# Shaping a minibinder against a DinB-like protein

Our target is a DinB-like domain-containing protein. Its site is built from helices and neighboring loops, with a cluster of histidines, a hydrophobic patch and several positively charged side chains.

Here is the target sequence: MNAKDVINHTFGHSDRVLKYYINDLEDAELQLVPLDGMNCIAWQLGHLISSERGMVEGIKPGSCPPLPAGFDENHGKNKGQTDNSANYLSKNEYIALIDAQREATKAVLESLSESDLDAPAPERMQRLCPTVGSVMLLVGNHALMHVGQFVAVRRKLNKPVVI

And here is our starting minibinder, 83 residues long: SEEEIQEYKKSLLESAEEVIEDAKEILEKDDLSEEDEESIENAIKNLSKASEILKNSNELEAIDIVFALKGQLMDALLFYFMQ

Structure prediction before any mutation:
Amino acid sequence: MNAKDVINHTFGHSDRVLKYYINDLEDAELQLVPLDGMNCIAWQLGHLISSERGMVEGIKPGSCPPLPAGFDENHGKNKGQTDNSANYLSKNEYIALIDAQREATKAVLESLSESDLDAPAPERMQRLCPTVGSVMLLVGNHALMHVGQFVAVRRKLNKPVVI
Amino acid sequence: SEEEIQEYKKSLLESAEEVIEDAKEILEKDDLSEEDEESIENAIKNLSKASEILKNSNELEAIDIVFALKGQLMDALLFYFMQ
């Protein structure tokens, strides 16, 4: 198993886990703020899309599909902790954007050699991710940080909690 | 088991404190926008309040809240590093 295989495996795993945690949720449930100061799931999904796009565009400019107008602003800092329902999408629209972005992400990874993964990351990312490969690995793992946060919402809805 | 819950609670509180300390170090830097600084300060405040509640509670909801707010602070720090 080489580095590209490991990164691809993280993409598949994180995608499956993310969708498992939201499959039984309705659009209105994505907007539940379980406690003041906590981000709703809809915001977190949009944030995941925006952040993946930003990281992948940093590696290969022009590689990612466009987002809806105002998307980054609507999923920006402190937007997920209040009633912002007019600016959020349906679950299926978020899934479509997640899938489109991940398709572009996979295409970028496919275009990279194993030695390309050892290249320095874009300078702005190097504090956390010194290499291109480490950026791509973070892209794969970032969703799992947010799935862990979904537990608070799911518990309030009396939905099953996995791990 | 009750023992496993208490072990997890202790570990979670220790981890939350570590992330808070990392966030405070970042706040000492001169390269933050006023909006970024406020966002991180609010995330620290919320996590600190939730951690104090968890110290005095055995409720699963209090555990879930600290876990979620720790994740929010970690994500805020991640974007500081990735900007």
């Amino acid at each position: 198993m080489n580095a590209k295989d490991v990164i691809n495996h993280t993409f598949g795993h994180s995608d499956r886990v993310l969708k498992y945690y939201i499959n039984d949720l309705e659009d209105a449930e994505l907007q539940l703020v379980p406690l003041d100061g906590m981000n709703c799931i809809a915001w977190q999904l949009g944030h995941l899309i925006s952040s993946e796009r930003g990281m992948v565009e940093g590696i290969k400019p022009g590689s990612c599909p466009p987002l809806p107008a105002g998307f980054d602003e609507n999923h920006g800092k402190n937007k997920g902790q209040t009633d912002n329902s007019a600016n959020y999408l349906s679950k299926n629209e978020y899934i479509a954007l997640i899938d489109a972005q991940r398709e572009a992400t996979k295409a970028v990874l496919e275009s990279l050699s194993e030695s390309d993964l050892d290249a320095p990351a874009p300078e702005r990312m190097q504090r956390l991710c010194p290499t291109v490969g480490s950026v791509m690995l973070l892209v794969g793992n970032h969703a799992l940080m947010h799935v862990g946060q979904f537990v608070a919402v799911r518990r309030k809805l009396n939905k099953p909690v996995v791990i | 088991s009750e023992e496993e819950i208490q072990e997890y609670k202790k570990s979670l509180l220790e981890s939350a404190e570590e992330v808070i300390e990392d966030a405070k170090e970042i706040l000492e830097k001169d390269d933050l926008s006023e909006e970024d600084e406020e966002s991180i300060e609010n995330a620290i405040k919320n996590l600190s309040k939730a951690s104090e509640i968890l110290k005095n509670s055995n409720e699963l909801e209090a555990i879930d809240i600290v876990f979620a707010l720790k994740g929010q602070l970690m994500d805020a720090l991640l974007f500081y590093f990735m900007q």

All the structures and binding effects that follow are computed rather than measured.

The binder mainly uses its third helix. Along it, Asp64 pairs with target Arg155, Asp75 hydrogen-bonds to target His47, His142 and His146, and Met82 rests on the hydrophobic patch. Each step makes a few swaps in the parent sequence, meaning the best design so far. Swapped residues are always the binder's.

## The target's Lys77 loop and Gly148 surface

We begin with Ser39 to Ile in helix 2 and Leu69 to Ile in helix 3. Predicted binding is about the same. Ile39 leans on target Lys77 and Asn78, which serine only grazes, and either side chain at 69 meets target Met38. Elsewhere, binder Glu61 loses its salt bridge to target Lys156. We keep the parent sequence.

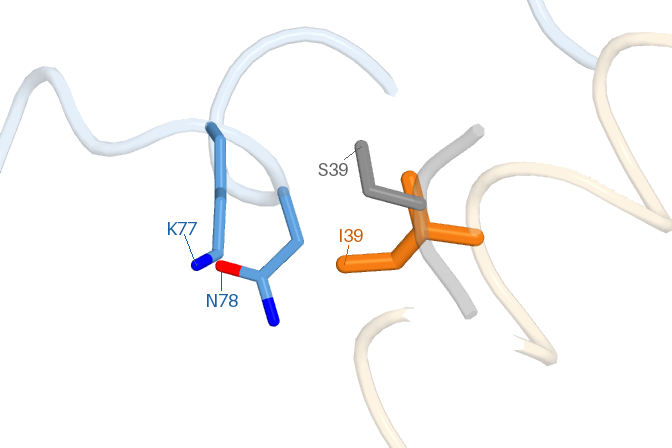
Ser39 to Ile beside target Lys77 and Asn78, with the old side chain gray, the new one orange and target residues blue. Dashes in these pictures mark polar contacts in a single prediction; only those that persist from model to model count as bonds in the text.

Next come Phe67 to Gly and Gly71 to Leu, a turn apart on helix 3. This design is predicted to bind better. Position 67 gives up target Gly148, and Leu71 now covers both that glycine and target Gln149. Glycine leaves a helix surface open, and leucine plausibly fits it better from this new position. Both swaps enter the parent sequence.

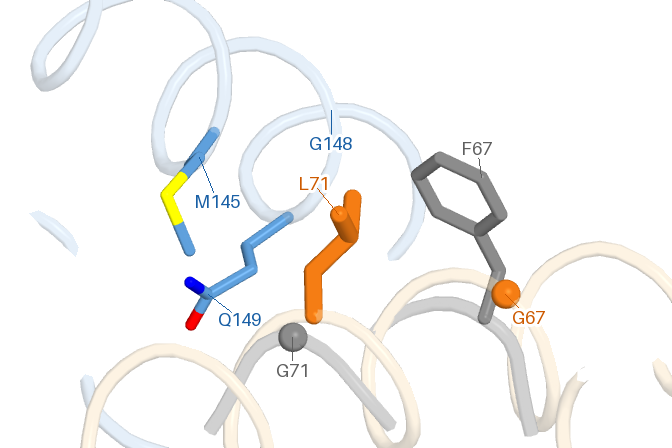
Gly71 to Leu and Phe67 to Gly, with target Met145, Gly148 and Gln149.

## The two ends of the binder's third helix

Now take Phe79 to His and, at the tail, Gln83 to Asn. The pair is computed to be unfavorable. Phe79 lies against target His47 and Lys77, whereas histidine only brushes the lysine. The shorter Asn83 also drops a hydrogen bond to that lysine. Either loss could matter.

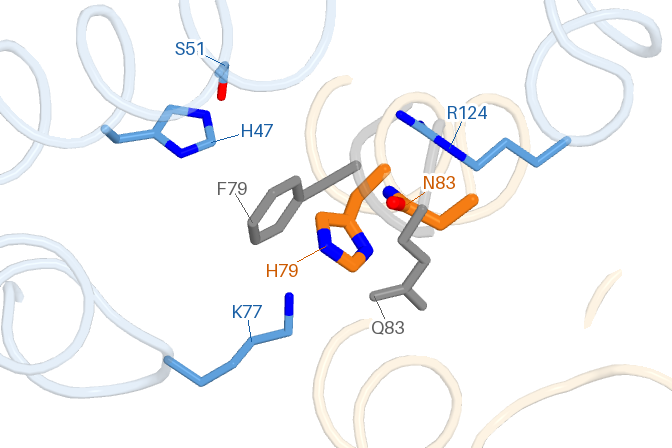
Phe79 to His and Gln83 to Asn, with target His47, Ser51, Lys77 and Arg124.

The next step combines Asp64 to Glu, Ala68 to Ser and Phe81 to Glu, and the modelled interaction gets weaker. Glu64 keeps the salt bridge to target Arg155, and Ser68 hydrogen-bonds to the backbone of target Gln149. Glu81 trades packing against target Arg127 and Leu128 for a salt bridge to the arginine. The new polar contacts may not repay the lost nonpolar cover.

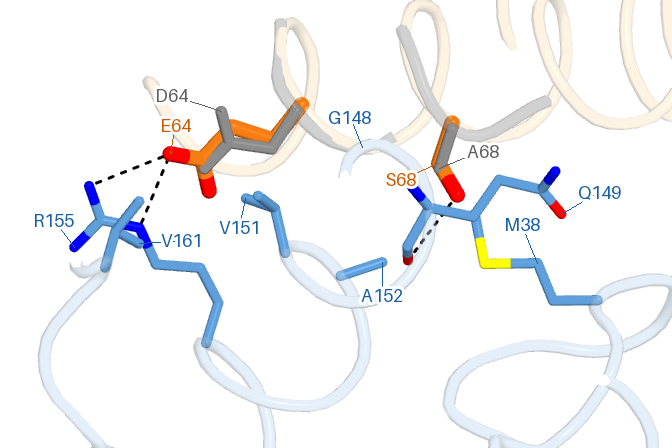
Asp64 to Glu and Ala68 to Ser, with target residues including Gln149, Val151 and Arg155.

What about Gln72 to Ser with Met82 to Tyr? Together they are expected to hurt. Serine appears too short to keep glutamine's hydrogen bonds to target Gly37 and Asn39. Tyrosine touches target Arg127 and Leu128, but gives up target Met55, Met125, Cys129 and Leu138, all reached by the flexible methionine.

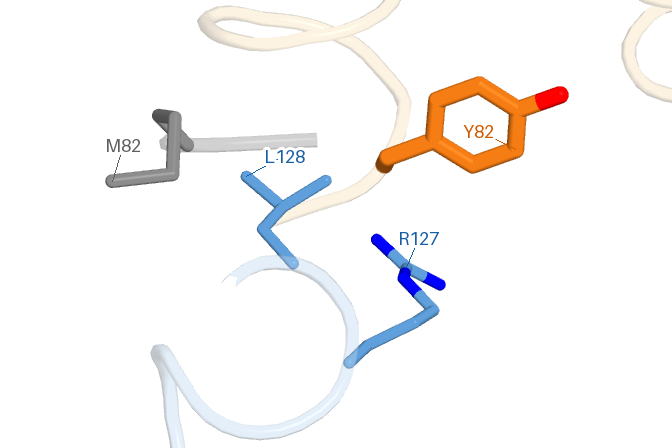
Met82 to Tyr near target Arg127 and Leu128, with the old binder laid onto the new pose.

We then pair Asp64 to Glu with Leu71 to Gly, and the design is predicted to bind far worse. Glu64 still meets target Val151 and Arg155, but glycine has no side chain to lay across target Gly148 and Gln149. With binder position 67 already glycine, that surface is probably left bare.

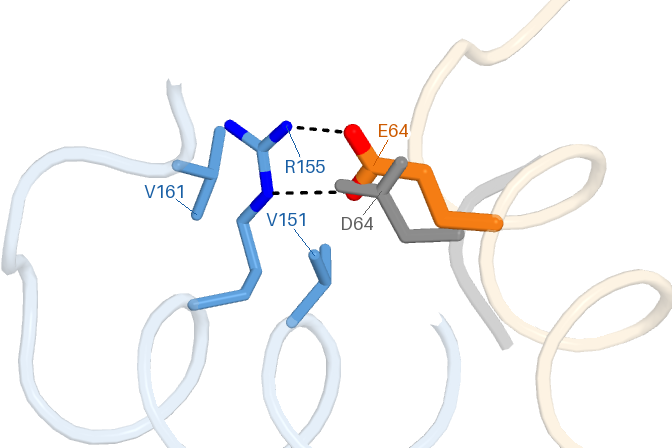
Asp64 to Glu, with target Val151, Arg155 and Val161.

Asn42 to Gln, in helix 2, comes with Phe81 to Gln. This step is computed to be unfavorable. Position 42 loses only a glancing touch on target Asn78. Binder Gln81 stays against target Arg127 but lets go of Leu128 beside it, again suggesting that a nonpolar side chain suits this spot.

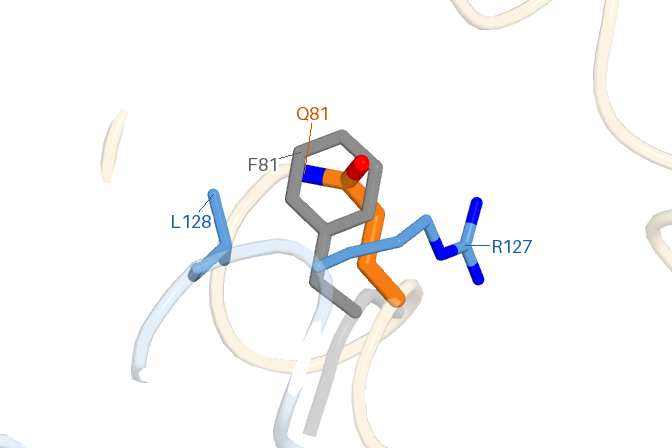
Phe81 to Gln, with target Arg127 and Leu128.

Now we try Ser1 to Gly and Phe79 to Asp, and the modelled interaction gets stronger. Position 1 has no lasting target contact either way, and Asp79 only skims target His47 and Lys77, where the ring was packed. Elsewhere, binder Tyr80 gains packing and a hydrogen bond with target Arg127. A negative charge near the lysine might explain why aspartate fares differently from histidine, but the contacts don't settle it. Both swaps carry forward.

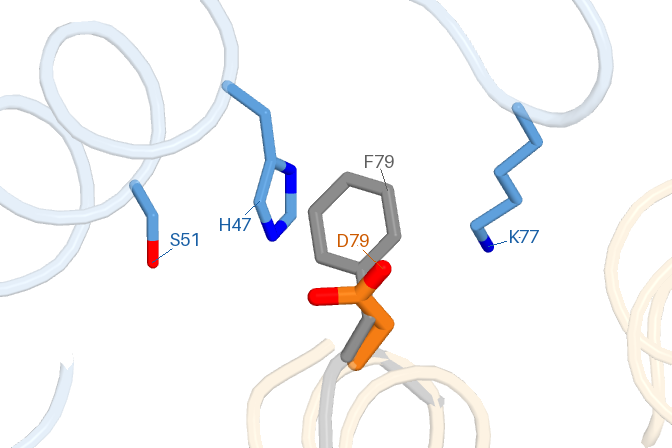
Phe79 to Asp, with target His47, Ser51 and Lys77.

## The target's Gln149 helix and hydrophobic patch

From that parent sequence, we make Asp64 to Tyr and Leu71 to Val. They are expected to hurt a great deal. Tyrosine hydrogen-bonds to the backbone of target Val151 and Ala152, but sacrifices the salt bridge to target Arg155. Valine touches target Met145 and Gln149 while missing Gly148. The lost charge and the shorter reach could both contribute.

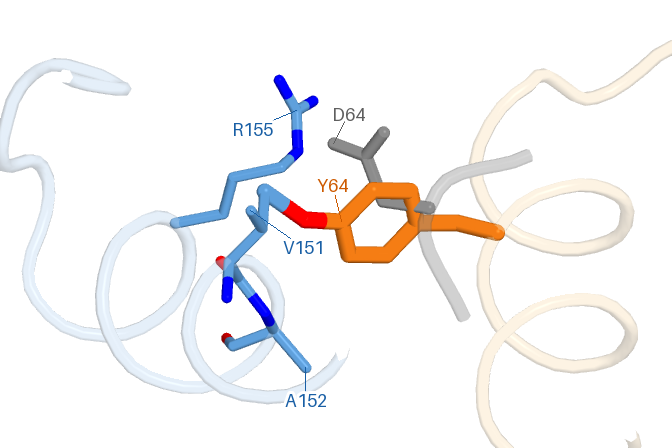
Asp64 to Tyr, with target Val151, Ala152 and Arg155.

Next are Asp75 to Met and Met82 to Asp, which are computed to be strongly unfavorable. The binder can no longer be placed reliably, so we can't read its new contacts. We can infer two problems: methionine cannot reproduce aspartate's hydrogen bonds to the target histidines, and a charge at 82 is poorly suited to the hydrophobic patch.

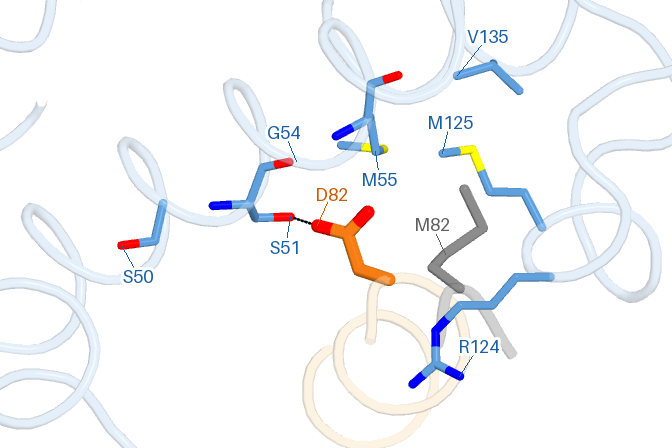
Met82 to Asp, with target residues including Met55, Arg124 and Met125.

With Ala68 to Ser, Leu71 to Gly and Phe81 to Met, the design is predicted to bind worse. Ser68 still rests on target Gln149, and Met81 keeps both target Arg127 and Leu128. The conspicuous loss is leucine's packing on target Gly148 and Gln149, making position 71 the likeliest cause.

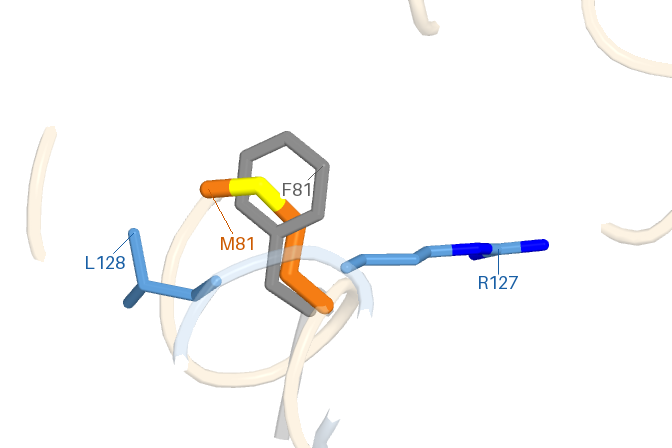
Phe81 to Met, with target Arg127 and Leu128.

Now consider Ser39 to Val and Phe81 to Leu. This pair is expected to help. The partners are unchanged: target Lys77 for position 39, and target Arg127 and Leu128 for position 81. Binder Glu35 also regains contact with that lysine. Compact nonpolar side chains may simply fit more comfortably, though we can't divide the credit. Both join the parent sequence.

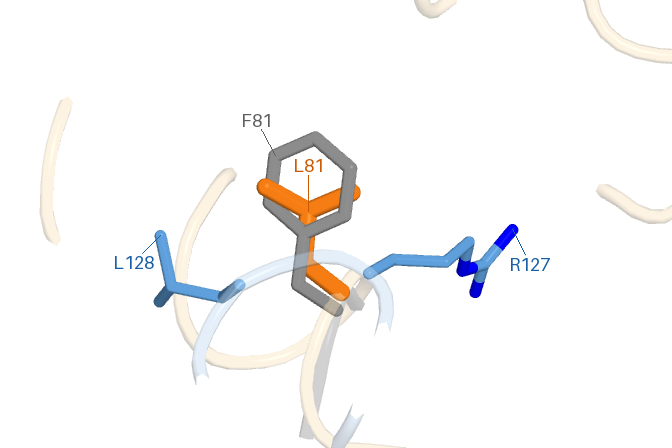
Phe81 to Leu, with target Arg127 and Leu128.

We follow with a swap in each helix: Lys10 to Glu, Ala50 to Gln and Leu78 to Met. The combination is computed to be favorable. Position 10 stays out of the interface, while Gln50 reaches target Leu35, which alanine does not. Met78 keeps target Leu128 and Leu138 and exchanges Met145 for His142. The salt bridge from binder Glu61 to target Lys156 returns too. Longer reach at 50 and 78 may be useful, and we carry all three forward.

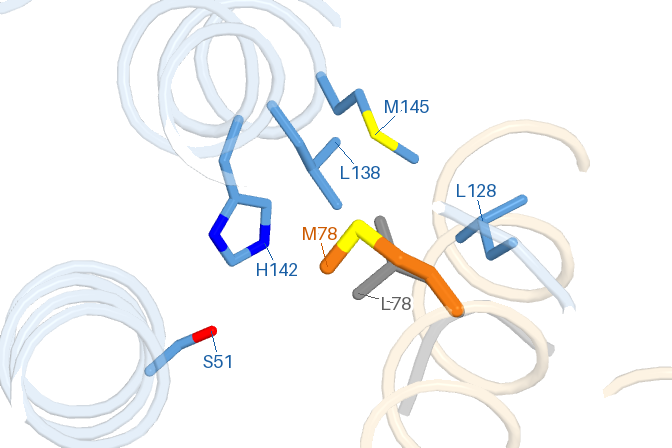
Leu78 to Met, with target Ser51, Leu128, Leu138, His142 and Met145.

## The middle of the interface and its flanking loops

Take Asp36 to Glu, in helix 2, with Leu71 to Ala. The modelled interaction gets weaker. Despite keeping the charge, Glu36 loses the salt bridge to target Lys77, a reminder that geometry matters too. Ala71 holds target Gln149 but, like valine and glycine, falls short of Gly148.

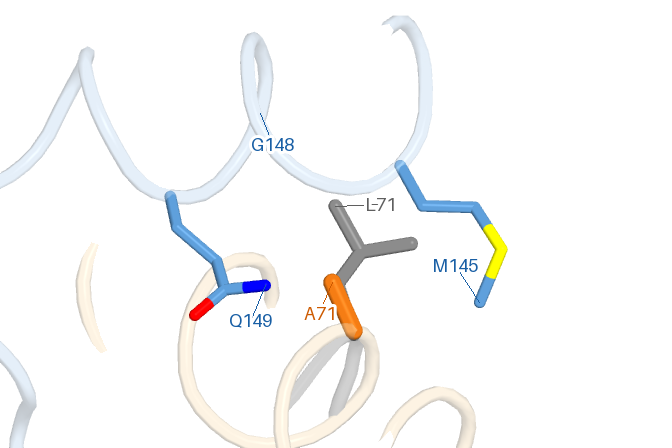
Leu71 to Ala, with target Met145, Gly148 and Gln149.

Then come Val39 to Glu and Gln72 to Thr, and the design is predicted to bind far worse. Glu39 lies against target Lys77, as valine does, without forming a salt bridge. Thr72 hydrogen-bonds to target Gln149 instead of the backbone of target Gly37. As with serine, losing hold of that loop may be costly, and threonine is also less comfortable in a helix.

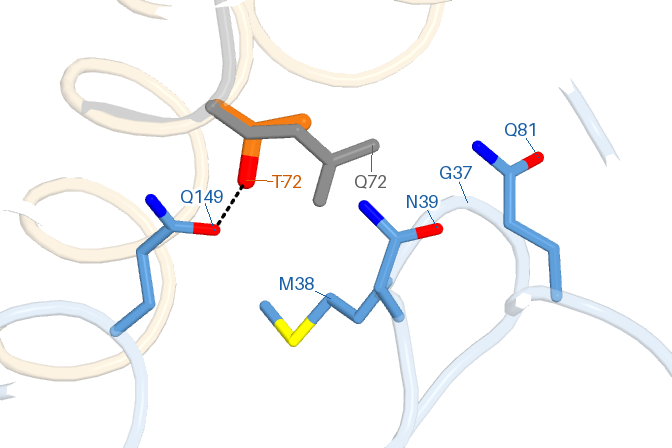
Gln72 to Thr, with target residues including Gly37, Met38, Asn39 and Gln149.

Now we combine Asp30 to Trp, in a binder loop, with Leu69 to Tyr and Asp75 to Leu. These are computed to be strongly unfavorable. Trp30 gains contact with target Arg127, and Tyr69 extends beyond target Met38 to target Leu35 and Asp36. Leu75 sits against target Met145, His146 and Gln149, but the hydrogen bonds to the histidines are gone. The added packing apparently cannot replace them, and the parent sequence stands.

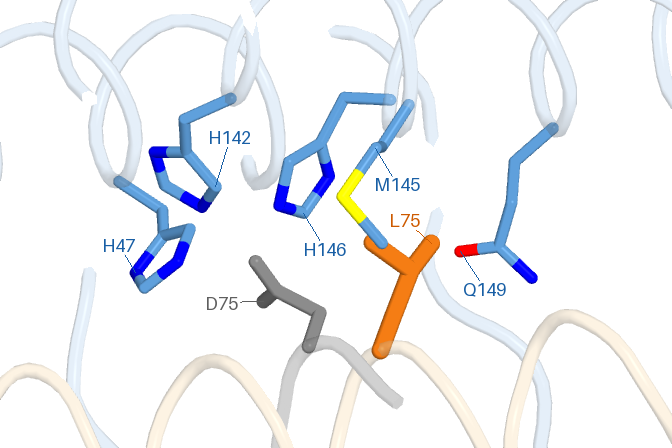
Asp75 to Leu, with target His47, His142, Met145, His146 and Gln149.

## The whole interface

The best design carries Ser1 to Gly, Lys10 to Glu, Ser39 to Val, Ala50 to Gln, Phe67 to Gly, Gly71 to Leu, Leu78 to Met, Phe79 to Asp and Phe81 to Leu. It is predicted to bind far better than the start, and its interface is modelled with confidence.

Here is its sequence: GEEEIQEYKESLLESAEEVIEDAKEILEKDDLSEEDEEVIENAIKNLSKQSEILKNSNELEAIDIVGALKLQLMDALMDYLMQ

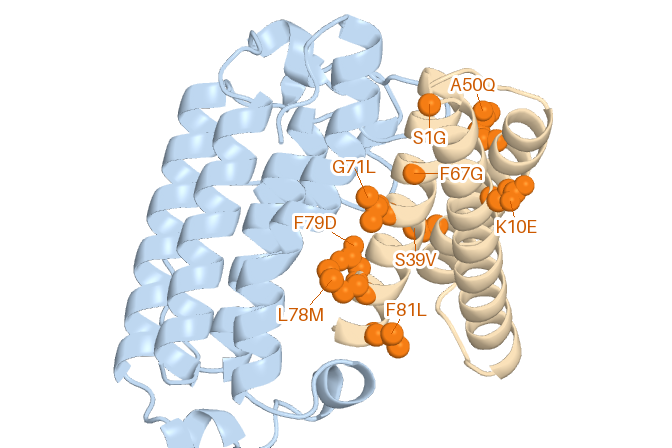
The final complex, with the target pale blue, the binder pale orange and side chains that differ from the start as orange spheres.

So what does this target want? The swaps always come in groups, so each preference is an inference. The predictions favor an interface carried by binder helix 3, with Asp75 bonding to the target histidines, Gln72 reaching the backbone of target Gly37, and Leu71 covering target Gly148 and Gln149. Over the hydrophobic patch, they favor flexible nonpolar side chains: binder Met78, Leu81 and Met82.

Around that core, they favor binder Asp36, Glu61 and Asp64 opposite target Lys77, Lys156 and Arg155, respectively. They argue against shortening binder positions 71 or 72, making 75 nonpolar, making 81 polar, or putting a charge or a ring at 82. In these models, new contacts at the edges don't seem to make up for losing those central ones.